Engineer: The target is a type II toxin-antitoxin system HicA family toxin from a Chloroflexota bacterium.

Target sequence: MDQPIRYRALLELVPHYGVFEDPRRGKGSERLWIRQLPDGSKRSIPVTCHHTGDVVGVGLVKAIRRRLLLTEKDGVPDEEFYARK

Starting antibody Fv: VH: EVQLQESGPSLVKPSQTLSLTCSVTGDSKSRSYWSWIRKFPGNKLEYMGYINSDGSTKYHPSLKSRISITRDTSKNQHYLQLSSVTTEDTATYYCANGNPFYWGEGTLVTVSA VL: DIVLTQSPATLSVTPGDSVSLSCRASQSVHHYLHWYQQKSHESPRLLIKYAKFLESGIPSRFSGSGSGTDFTLSINSVETEDFGMYFCQQSTGFPPTFGGGTKLEIK

Backbone model:
């Protein structure tokens, strides 16, 4: 089951799955997260955070996992995903 | 812990089809991307291809006319077939899960008359 | 295909020495560079993933650095069990490719 998670915990977790922030020009609270896939393609999702202590709600966590192919269907069990914190 | 174990003949004659089985026990590190990788004499590693959980495959271009990777999810097994082998196919064959890879134990296959 | 060039090909050291192994990519692989150890008669073991993240169960004397095209695996105070082959591998494109390896051997 997906659950809310603090942004800083999520940010520490996702690099273990090859998810990295795109170093974009300019400033703002929006960041582009990119995952390079074994088939040679990329997946990306914009992620907005105003403070690293903010809670990322269940809906956004689900969207991130689905878009970056990190769901149970994609081979990443919920228990494993959240245990990496 | 996940274990990957390769099995099949250790000696194959030229022109025959090399057939190997990868048996998976325990929890896998990824339920996607089940790969075959081989190591030639002289320590050269070559990625051969994968089968994904949805059954899709992708093969190294140099092998695509000779390679087939299939899977039986009910047995937790996946299979390599490499047709028309020559002595240049002599290598240690590994199955692997994920990317970066978690490797099986490897099995040496010698292609010799 | 992305070519990974490892250097040196052989590195002879005494236990207790600290060493660095190099892997250079023919084009940027960003952070998608992994390191494996393969001892005699064993299969490769994942040491470092995504340039710098130590795999669970790997001793902290191993570390990785770099991004883009130039990567380093460092071993602080080599132990006798560390002798063997070390390979880098990129996962930014298809097919994944491997370096030619560095043999770490006892002096």
């Amino acid at each position: 089951m997906d659950q809310p998670i603090r942004y800083r915990a999520l940010l520490e977790l996702v690099p273990h799955y090859g998810v990295f922030e795109d170093p974009r020009r300019g400033k703002g609270s929006e960041r582009l997260w990119i995952r390079q896939l074994p088939d040679g393609s990329k997946r990306s999702i914009p992620v907005t955070c105003h403070h690293t202590g903010d809670v990322v709600g269940v809906g956004l966590v689900k969207a991130i996992r689905r878009r970056l192919l990190l769901t149970e269907k994609d081979g990443v069990p919920d228990e494993e995903f959240y245990a990496r914190k | 812990e996940v274990q990957l174990q390769e099995s099949g003949p250790s000696l194959v004659k030229p022109s025959q089809t090399l057939s190997l089985t990868c048996s998976v026990t325990g929890d896998s590190k990824s339920r996607s991307y089940w790969s075959w990788i081989r190591k030639f004499p002289g320590n050269k590693l070559e990625y051969m291809g994968y089968i994904n959980s949805d059954g899709s495959t992708k093969y190294h271009p140099s092998l695509k006319s000779r390679i087939s990777i299939t899977r039986d999810t009910s047995k937790n097994q996946h299979y390599l077939q490499l047709s028309s082998v020559t002595t240049e196919d002599t290598a240690t064959y590994y199955c692997a899960n994920g990317n970066p890879f978690y490797w099986g134990e490897g099995t040496l296959v010698t292609v010799s008359a | 295909d992305i070519v990974l060039t490892q250097s040196p090909a052989t590195l002879s050291v005494t236990p207790g020495d600290s060493v660095s192994l190099s892997c250079r990519a023919s084009q940027s692989v960003h952070h998608y560079l992994h390191w494996y150890q393969q001892k005699s008669h064993e299969s490769p073991r994942l040491l470092i993933k995504y340039a710098k993240f130590l795999e669970s169960g790997i001793p902290s004397r191993f570390s990785g650095s770099g991004s883009g095209t130039d990567f380093t695996l460092s071993i602080n105070s080599v132990e006798t069990e560390d002798f063997g082959m070390y390979f880098c591998q990129q996962s930014t494109g298809f097919p994944p490719t491997f370096g030619g390896g560095t043999k770490l051997e006892i002096k």

Analyst: Every effect described here rests on a computed structure and its computed assessment, not on measurement.

Engineer: Numbering sequentially along the heavy (H:) and light (L:) chains, with target residues unprefixed, what does H:S32->R + H:Y33->K + L:F53->L do?

Analyst: It ranks far worse than the start. Originally, H:S32 hydrogen-bonds to the D74 backbone, H:Y33 rests against P38, and L:F53 covers P15, H16 and F20. The variant has no reliable modelled position, so no single replacement can be blamed.

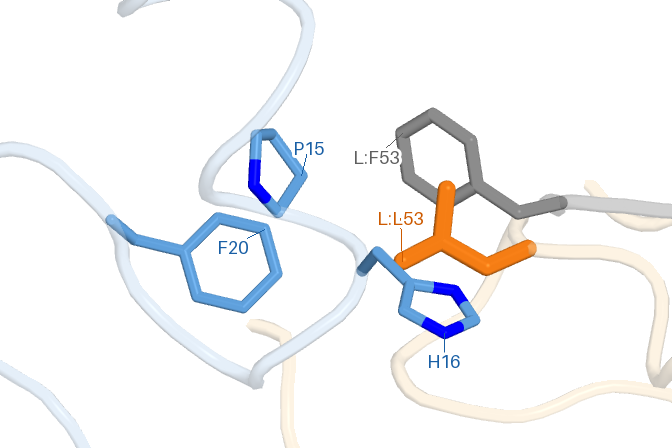
L:F53->L beside target P15, H16 and F20, with the old side chain gray, the new one orange and the target blue. Here and below, any dashes link polar atoms that lie close in one sampled model; the text follows the consensus of the predictions, so the two can differ.

Engineer: What about H:Y50->R + L:Y50->H + L:G93->L?

Analyst: This comes out far behind in the prediction, with no trustworthy pose. H:Y50 normally lies against D39, L:Y50 spans H16, Y17, G18 and F20, and L:G93 only grazes G40. Disturbing both tyrosines may remove too much contact surface.

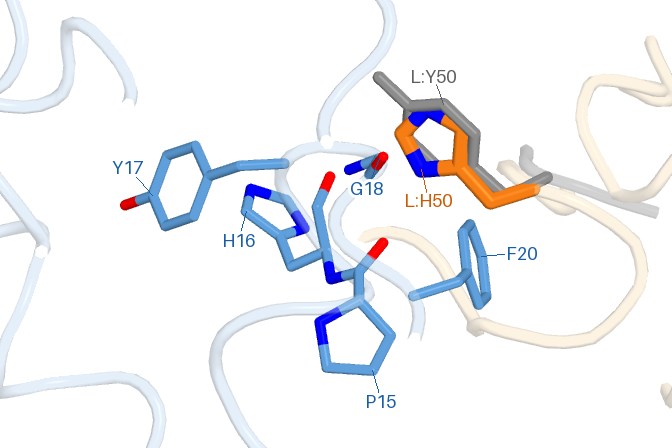
L:Y50->H with target P15, H16, Y17, G18 and F20.

Engineer: And H:S30->G + H:Y50->D + L:Y50->N?

Analyst: It is predicted to bind far worse, and its placement is again uncertain. H:S30 only brushes G75, so the tyrosines are likelier suspects. Aspartate could repel D39, and asparagine offers much less surface than an aromatic ring.

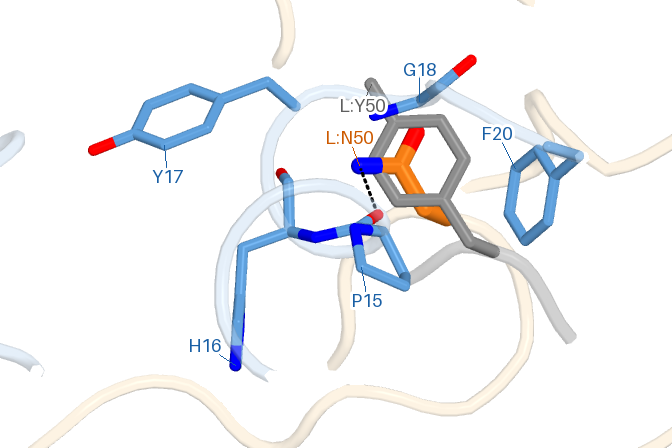
L:Y50->N with target P15, H16, Y17, G18 and F20.

Engineer: How does L:Y32->W fare alone?

Analyst: It ranks worse, so we keep the start. Tryptophan preserves the packing against G18, F20 and Q36 and the hydrogen bond to the G18 backbone, but loses the one to the Q36 backbone. H:N99 gains a bond to the P38 backbone. Tyrosine's size and hydroxyl seem to suit this spot better.

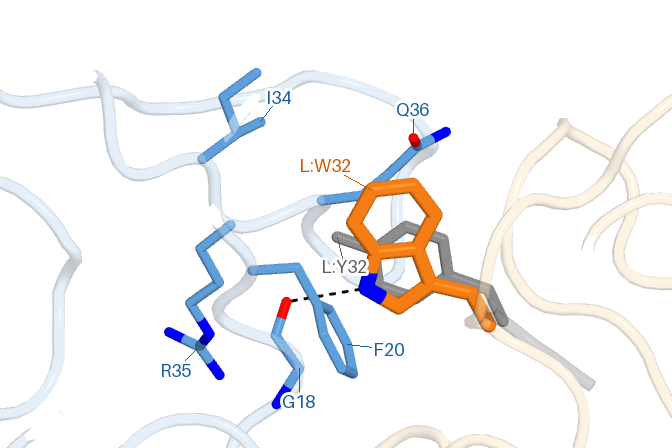
L:Y32->W among target G18, F20, I34, R35 and Q36.

Engineer: What happens with H:S32->R + L:S91->H + L:T92->E?

Analyst: This variant comes out ahead in the prediction and becomes the best design so far. L:S91 hardly reaches the target, whereas histidine packs against Q36, bonds to it through its own backbone, and hydrogen-bonds to the L37 backbone. L:E92 retains threonine's backbone bond to Q36 and adds a salt bridge with K42.

H:R32 gives up serine's bond to D74. Elsewhere, H:Y33 gains packing and a hydrogen bond with D39, while H:K58 loses its bond to that residue's backbone. The new light-chain contacts plausibly explain the gain, though none is tested alone.

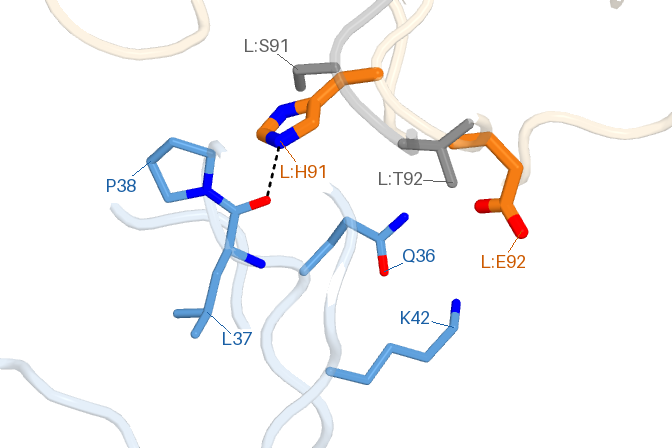
L:S91->H + L:T92->E beside target Q36, L37, P38 and K42.

Engineer: From there, what about H:S30->N + H:R32->Y + H:Y50->E?

Analyst: It ranks far worse and cannot be placed with confidence. H:S30 and H:R32 have only glancing contacts within E72 to G75, while H:Y50 lies against D39. Glutamate beside that aspartate could be repulsive, but this is an inference.

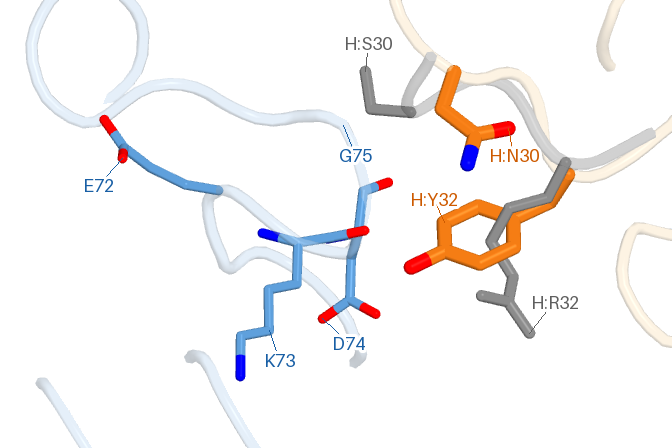
H:R32->Y + H:S30->N laid onto the earlier design's pose, near target E72, K73, D74 and G75.

Engineer: And H:Y50->M by itself?

Analyst: It is predicted to bind better, and we carry it forward. Methionine packs against D39 as tyrosine does. H:K58 recovers its bond to the D39 backbone, while H:Y33 loses its hydrogen bond to D39. The ring is therefore dispensable, and a flexible, neutral side chain may let the neighbors settle better.

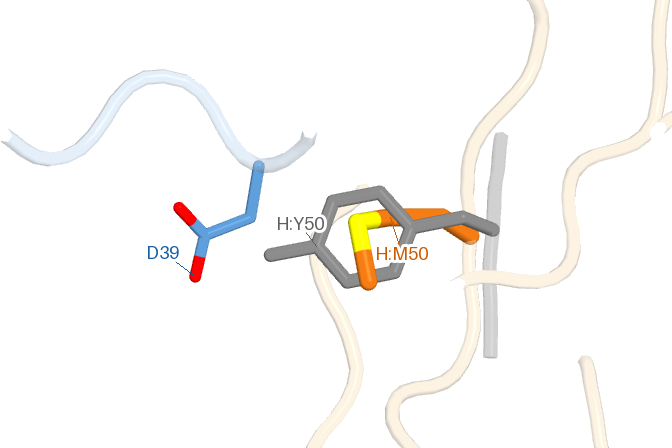
H:Y50->M against target D39.

Engineer: What does H:Y33->A + H:K58->L + L:Y50->F give?

Analyst: The prediction puts it far behind. H:A33 still touches P38 but no longer D39, and H:L58 cannot make lysine's bond to the D39 backbone. L:F50 keeps tyrosine's packing, while L:K49 comes near the similarly charged R84. The weakened hold on D39 is a plausible cause.

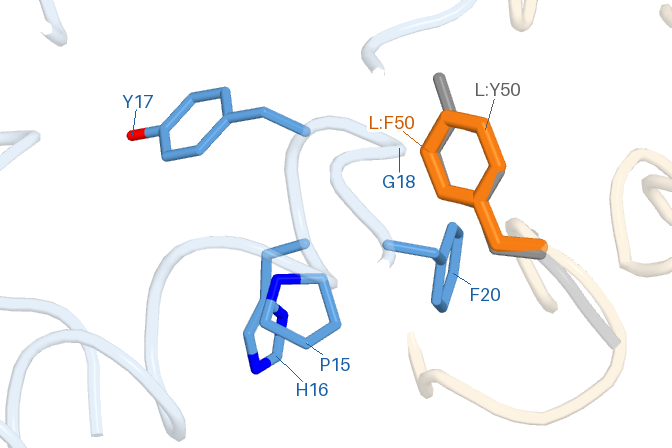
L:Y50->F with target P15, H16, Y17, G18 and F20.

Engineer: How about H:S30->N + L:F53->L + L:G93->A?

Analyst: It ranks better and is now the best design so far. Where serine only skims the target, H:N30 hydrogen-bonds to the E72 backbone and packs against K73, probably helped by its longer reach. L:L53 covers P15 and H16 as phenylalanine does, and L:A93, like glycine, just brushes Q36. H:S30->N and L:F53->L both appear in earlier variants that rank far worse, so those outcomes probably depend on the accompanying replacements.

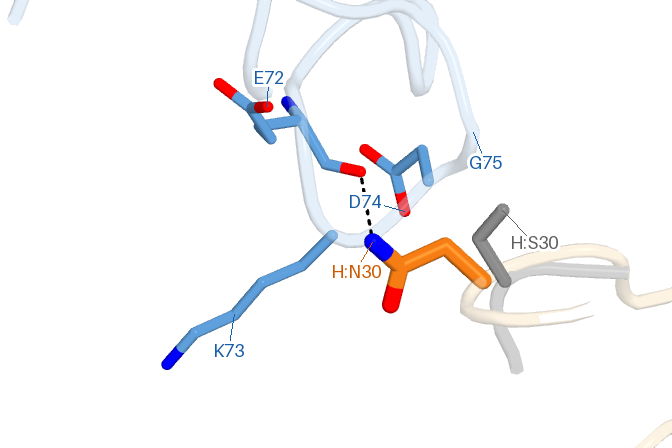
H:S30->N beside target E72, K73, D74 and G75.

Engineer: What if we go back with L:A93->G?

Analyst: The ranking is about the same, and alanine stays. Either residue makes only faint contact with Q36. The previous gain therefore seems to come from H:N30, L:L53 or both.

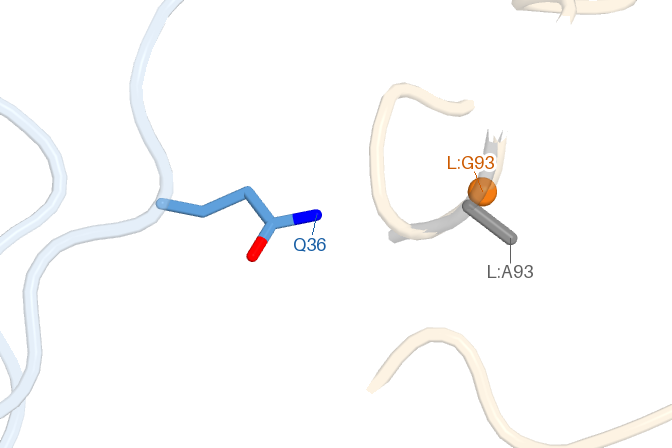
L:A93->G near target Q36.

Engineer: And H:S53->R?

Analyst: It comes out about level in the prediction, so serine remains. Arginine reaches the K73 backbone with a hydrogen bond where serine has no stable contact, but H:R32 stops packing against D74. The two changes may cancel.

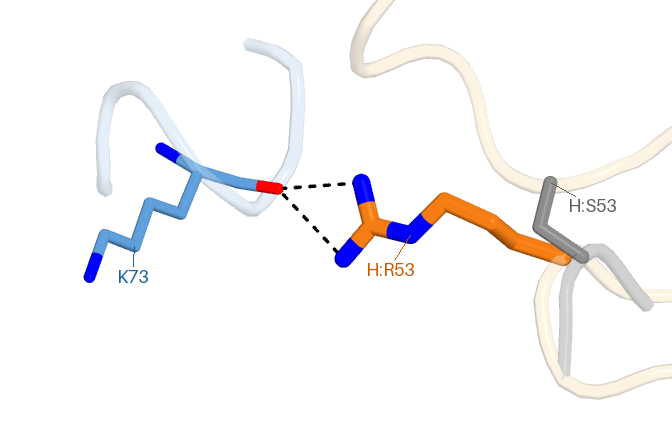
H:S53->R near target K73.

Engineer: What follows from L:Y32->E + L:L53->F + L:E92->L?

Analyst: This is predicted to bind far worse. L:E32 retains only the Q36 packing, losing tyrosine's contacts with G18 and F20. L:L92 keeps the backbone bond to Q36 and packs there, but cannot form the K42 salt bridge. L:F53 touches the same residues as leucine. H:N30 also lets go of E72 and K73, and H:Y33 of D39. New contacts elsewhere, including bonds to the Y17 and P38 backbones, apparently do not compensate.

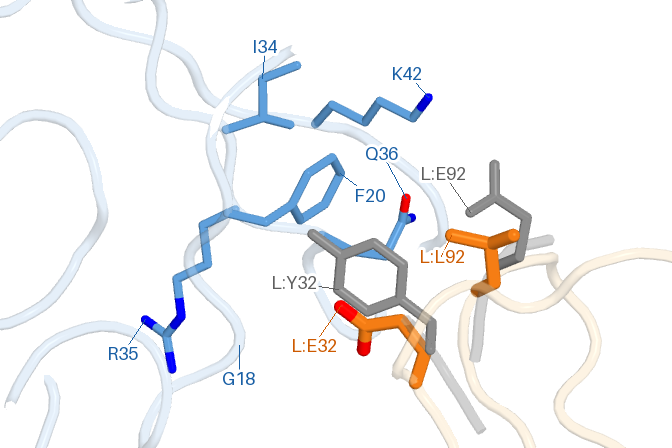
L:Y32->E + L:E92->L with target G18, F20, I34, R35, Q36 and K42.

Engineer: What about H:Y33->F + L:Y32->P + L:Y50->L?

Analyst: It ranks far worse, with no dependable pose. Three tyrosines go at once: one against P38 and D39, and two sharing G18 and F20. Proline and leucine probably cannot cover that shared patch, and proline may also distort its loop.

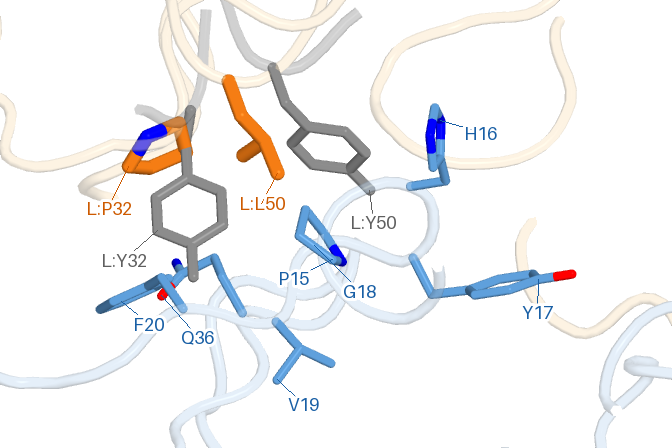
L:Y50->L + L:Y32->P beside target P15 to F20 and Q36.

Engineer: And H:M50->Y + L:Y32->L + L:H91->V?

Analyst: The variant falls far behind in the prediction. H:Y50 still lies against D39, but L:L32 loses G18 and F20, holding only Q36. L:V91 scarcely reaches Q36 and makes neither of histidine's hydrogen bonds. H:N30 trades its E72 and K73 contacts for a backbone bond with G75, and H:Y33 leaves D39. These smaller aliphatic side chains seem unable to fill the space around Q36.

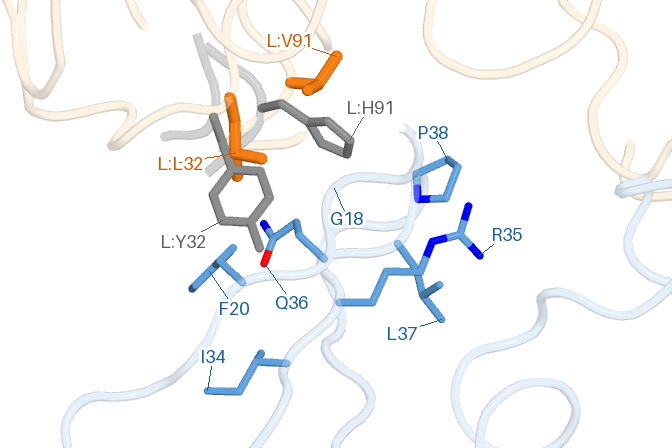
L:Y32->L + L:H91->V with target G18, F20 and I34 to P38.

Engineer: How does H:Y33->G + L:Y32->V + L:E92->M do?

Analyst: Predicted binding is far worse. H:G33 has no side chain to meet P38 and D39, and L:V32 keeps only Q36. L:M92 preserves the backbone bond to Q36 but loses the salt bridge. It and L:H30 now touch F20, while L:Y50 slips off that residue and H:N30 leaves E72 and K73. Fresh hydrophobic contact does not appear to make up for these losses.

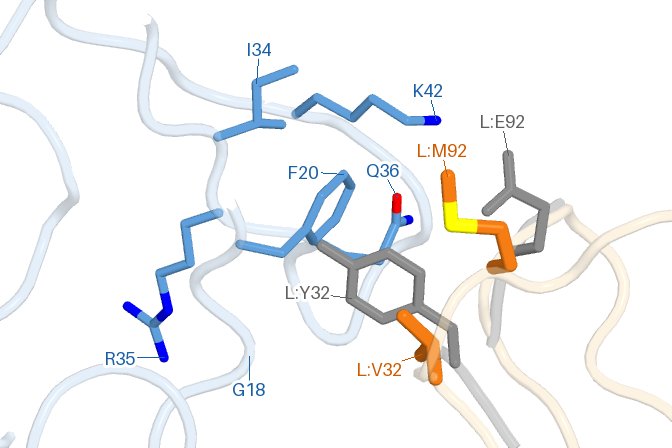
L:Y32->V + L:E92->M with target G18, F20, I34, R35, Q36 and K42.

Engineer: Which design is best overall?

Analyst: The one carrying H:S30->N + H:S32->R + H:Y50->M + L:F53->L + L:S91->H + L:T92->E + L:G93->A. It ranks far better than the start, and its interface is predicted with confidence.

Final sequences: VH: EVQLQESGPSLVKPSQTLSLTCSVTGDSKNRRYWSWIRKFPGNKLEYMGMINSDGSTKYHPSLKSRISITRDTSKNQHYLQLSSVTTEDTATYYCANGNPFYWGEGTLVTVSA VL: DIVLTQSPATLSVTPGDSVSLSCRASQSVHHYLHWYQQKSHESPRLLIKYAKLLESGIPSRFSGSGSGTDFTLSINSVETEDFGMYFCQQHEAFPPTFGGGTKLEIK

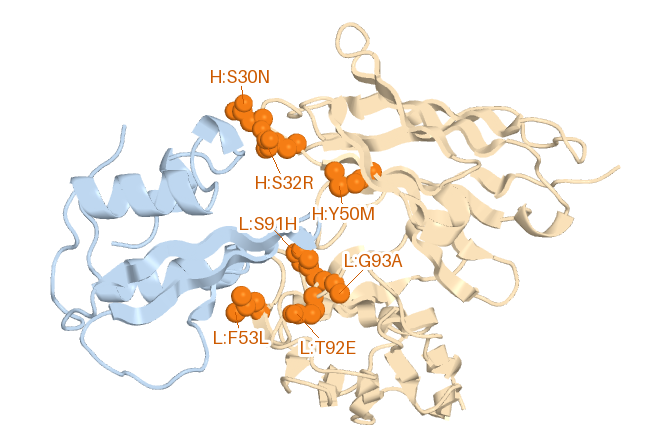
The final complex, with the target pale blue, the binder pale orange and side chains that differ from the start as orange spheres.

Engineer: So what does this target want from a binder?

Analyst: The predictions favor tyrosines at L:32 and L:50 over the patch around G18 and F20, with L:Y32 bonding to the G18 backbone. Leucine suffices at L:53 against P15 and H16. Around Q36 and L37 they favor a hydrogen-bonding ring such as L:H91, with the acidic L:E92 facing K42.

At P38 and D39, they favor H:Y33, a neutral, flexible H:M50 and the hydrogen-bond donor H:K58. The amide of H:N30 appears to suit the E72 backbone, while the replacements tried alone at H:53 and L:93 matter little.

They disfavor replacing L:Y32, even with tryptophan. Charge at H:50, shrinking H:Y33, replacing L:Y50 and giving up the K42 salt bridge also look risky, although that evidence comes only from combined replacements.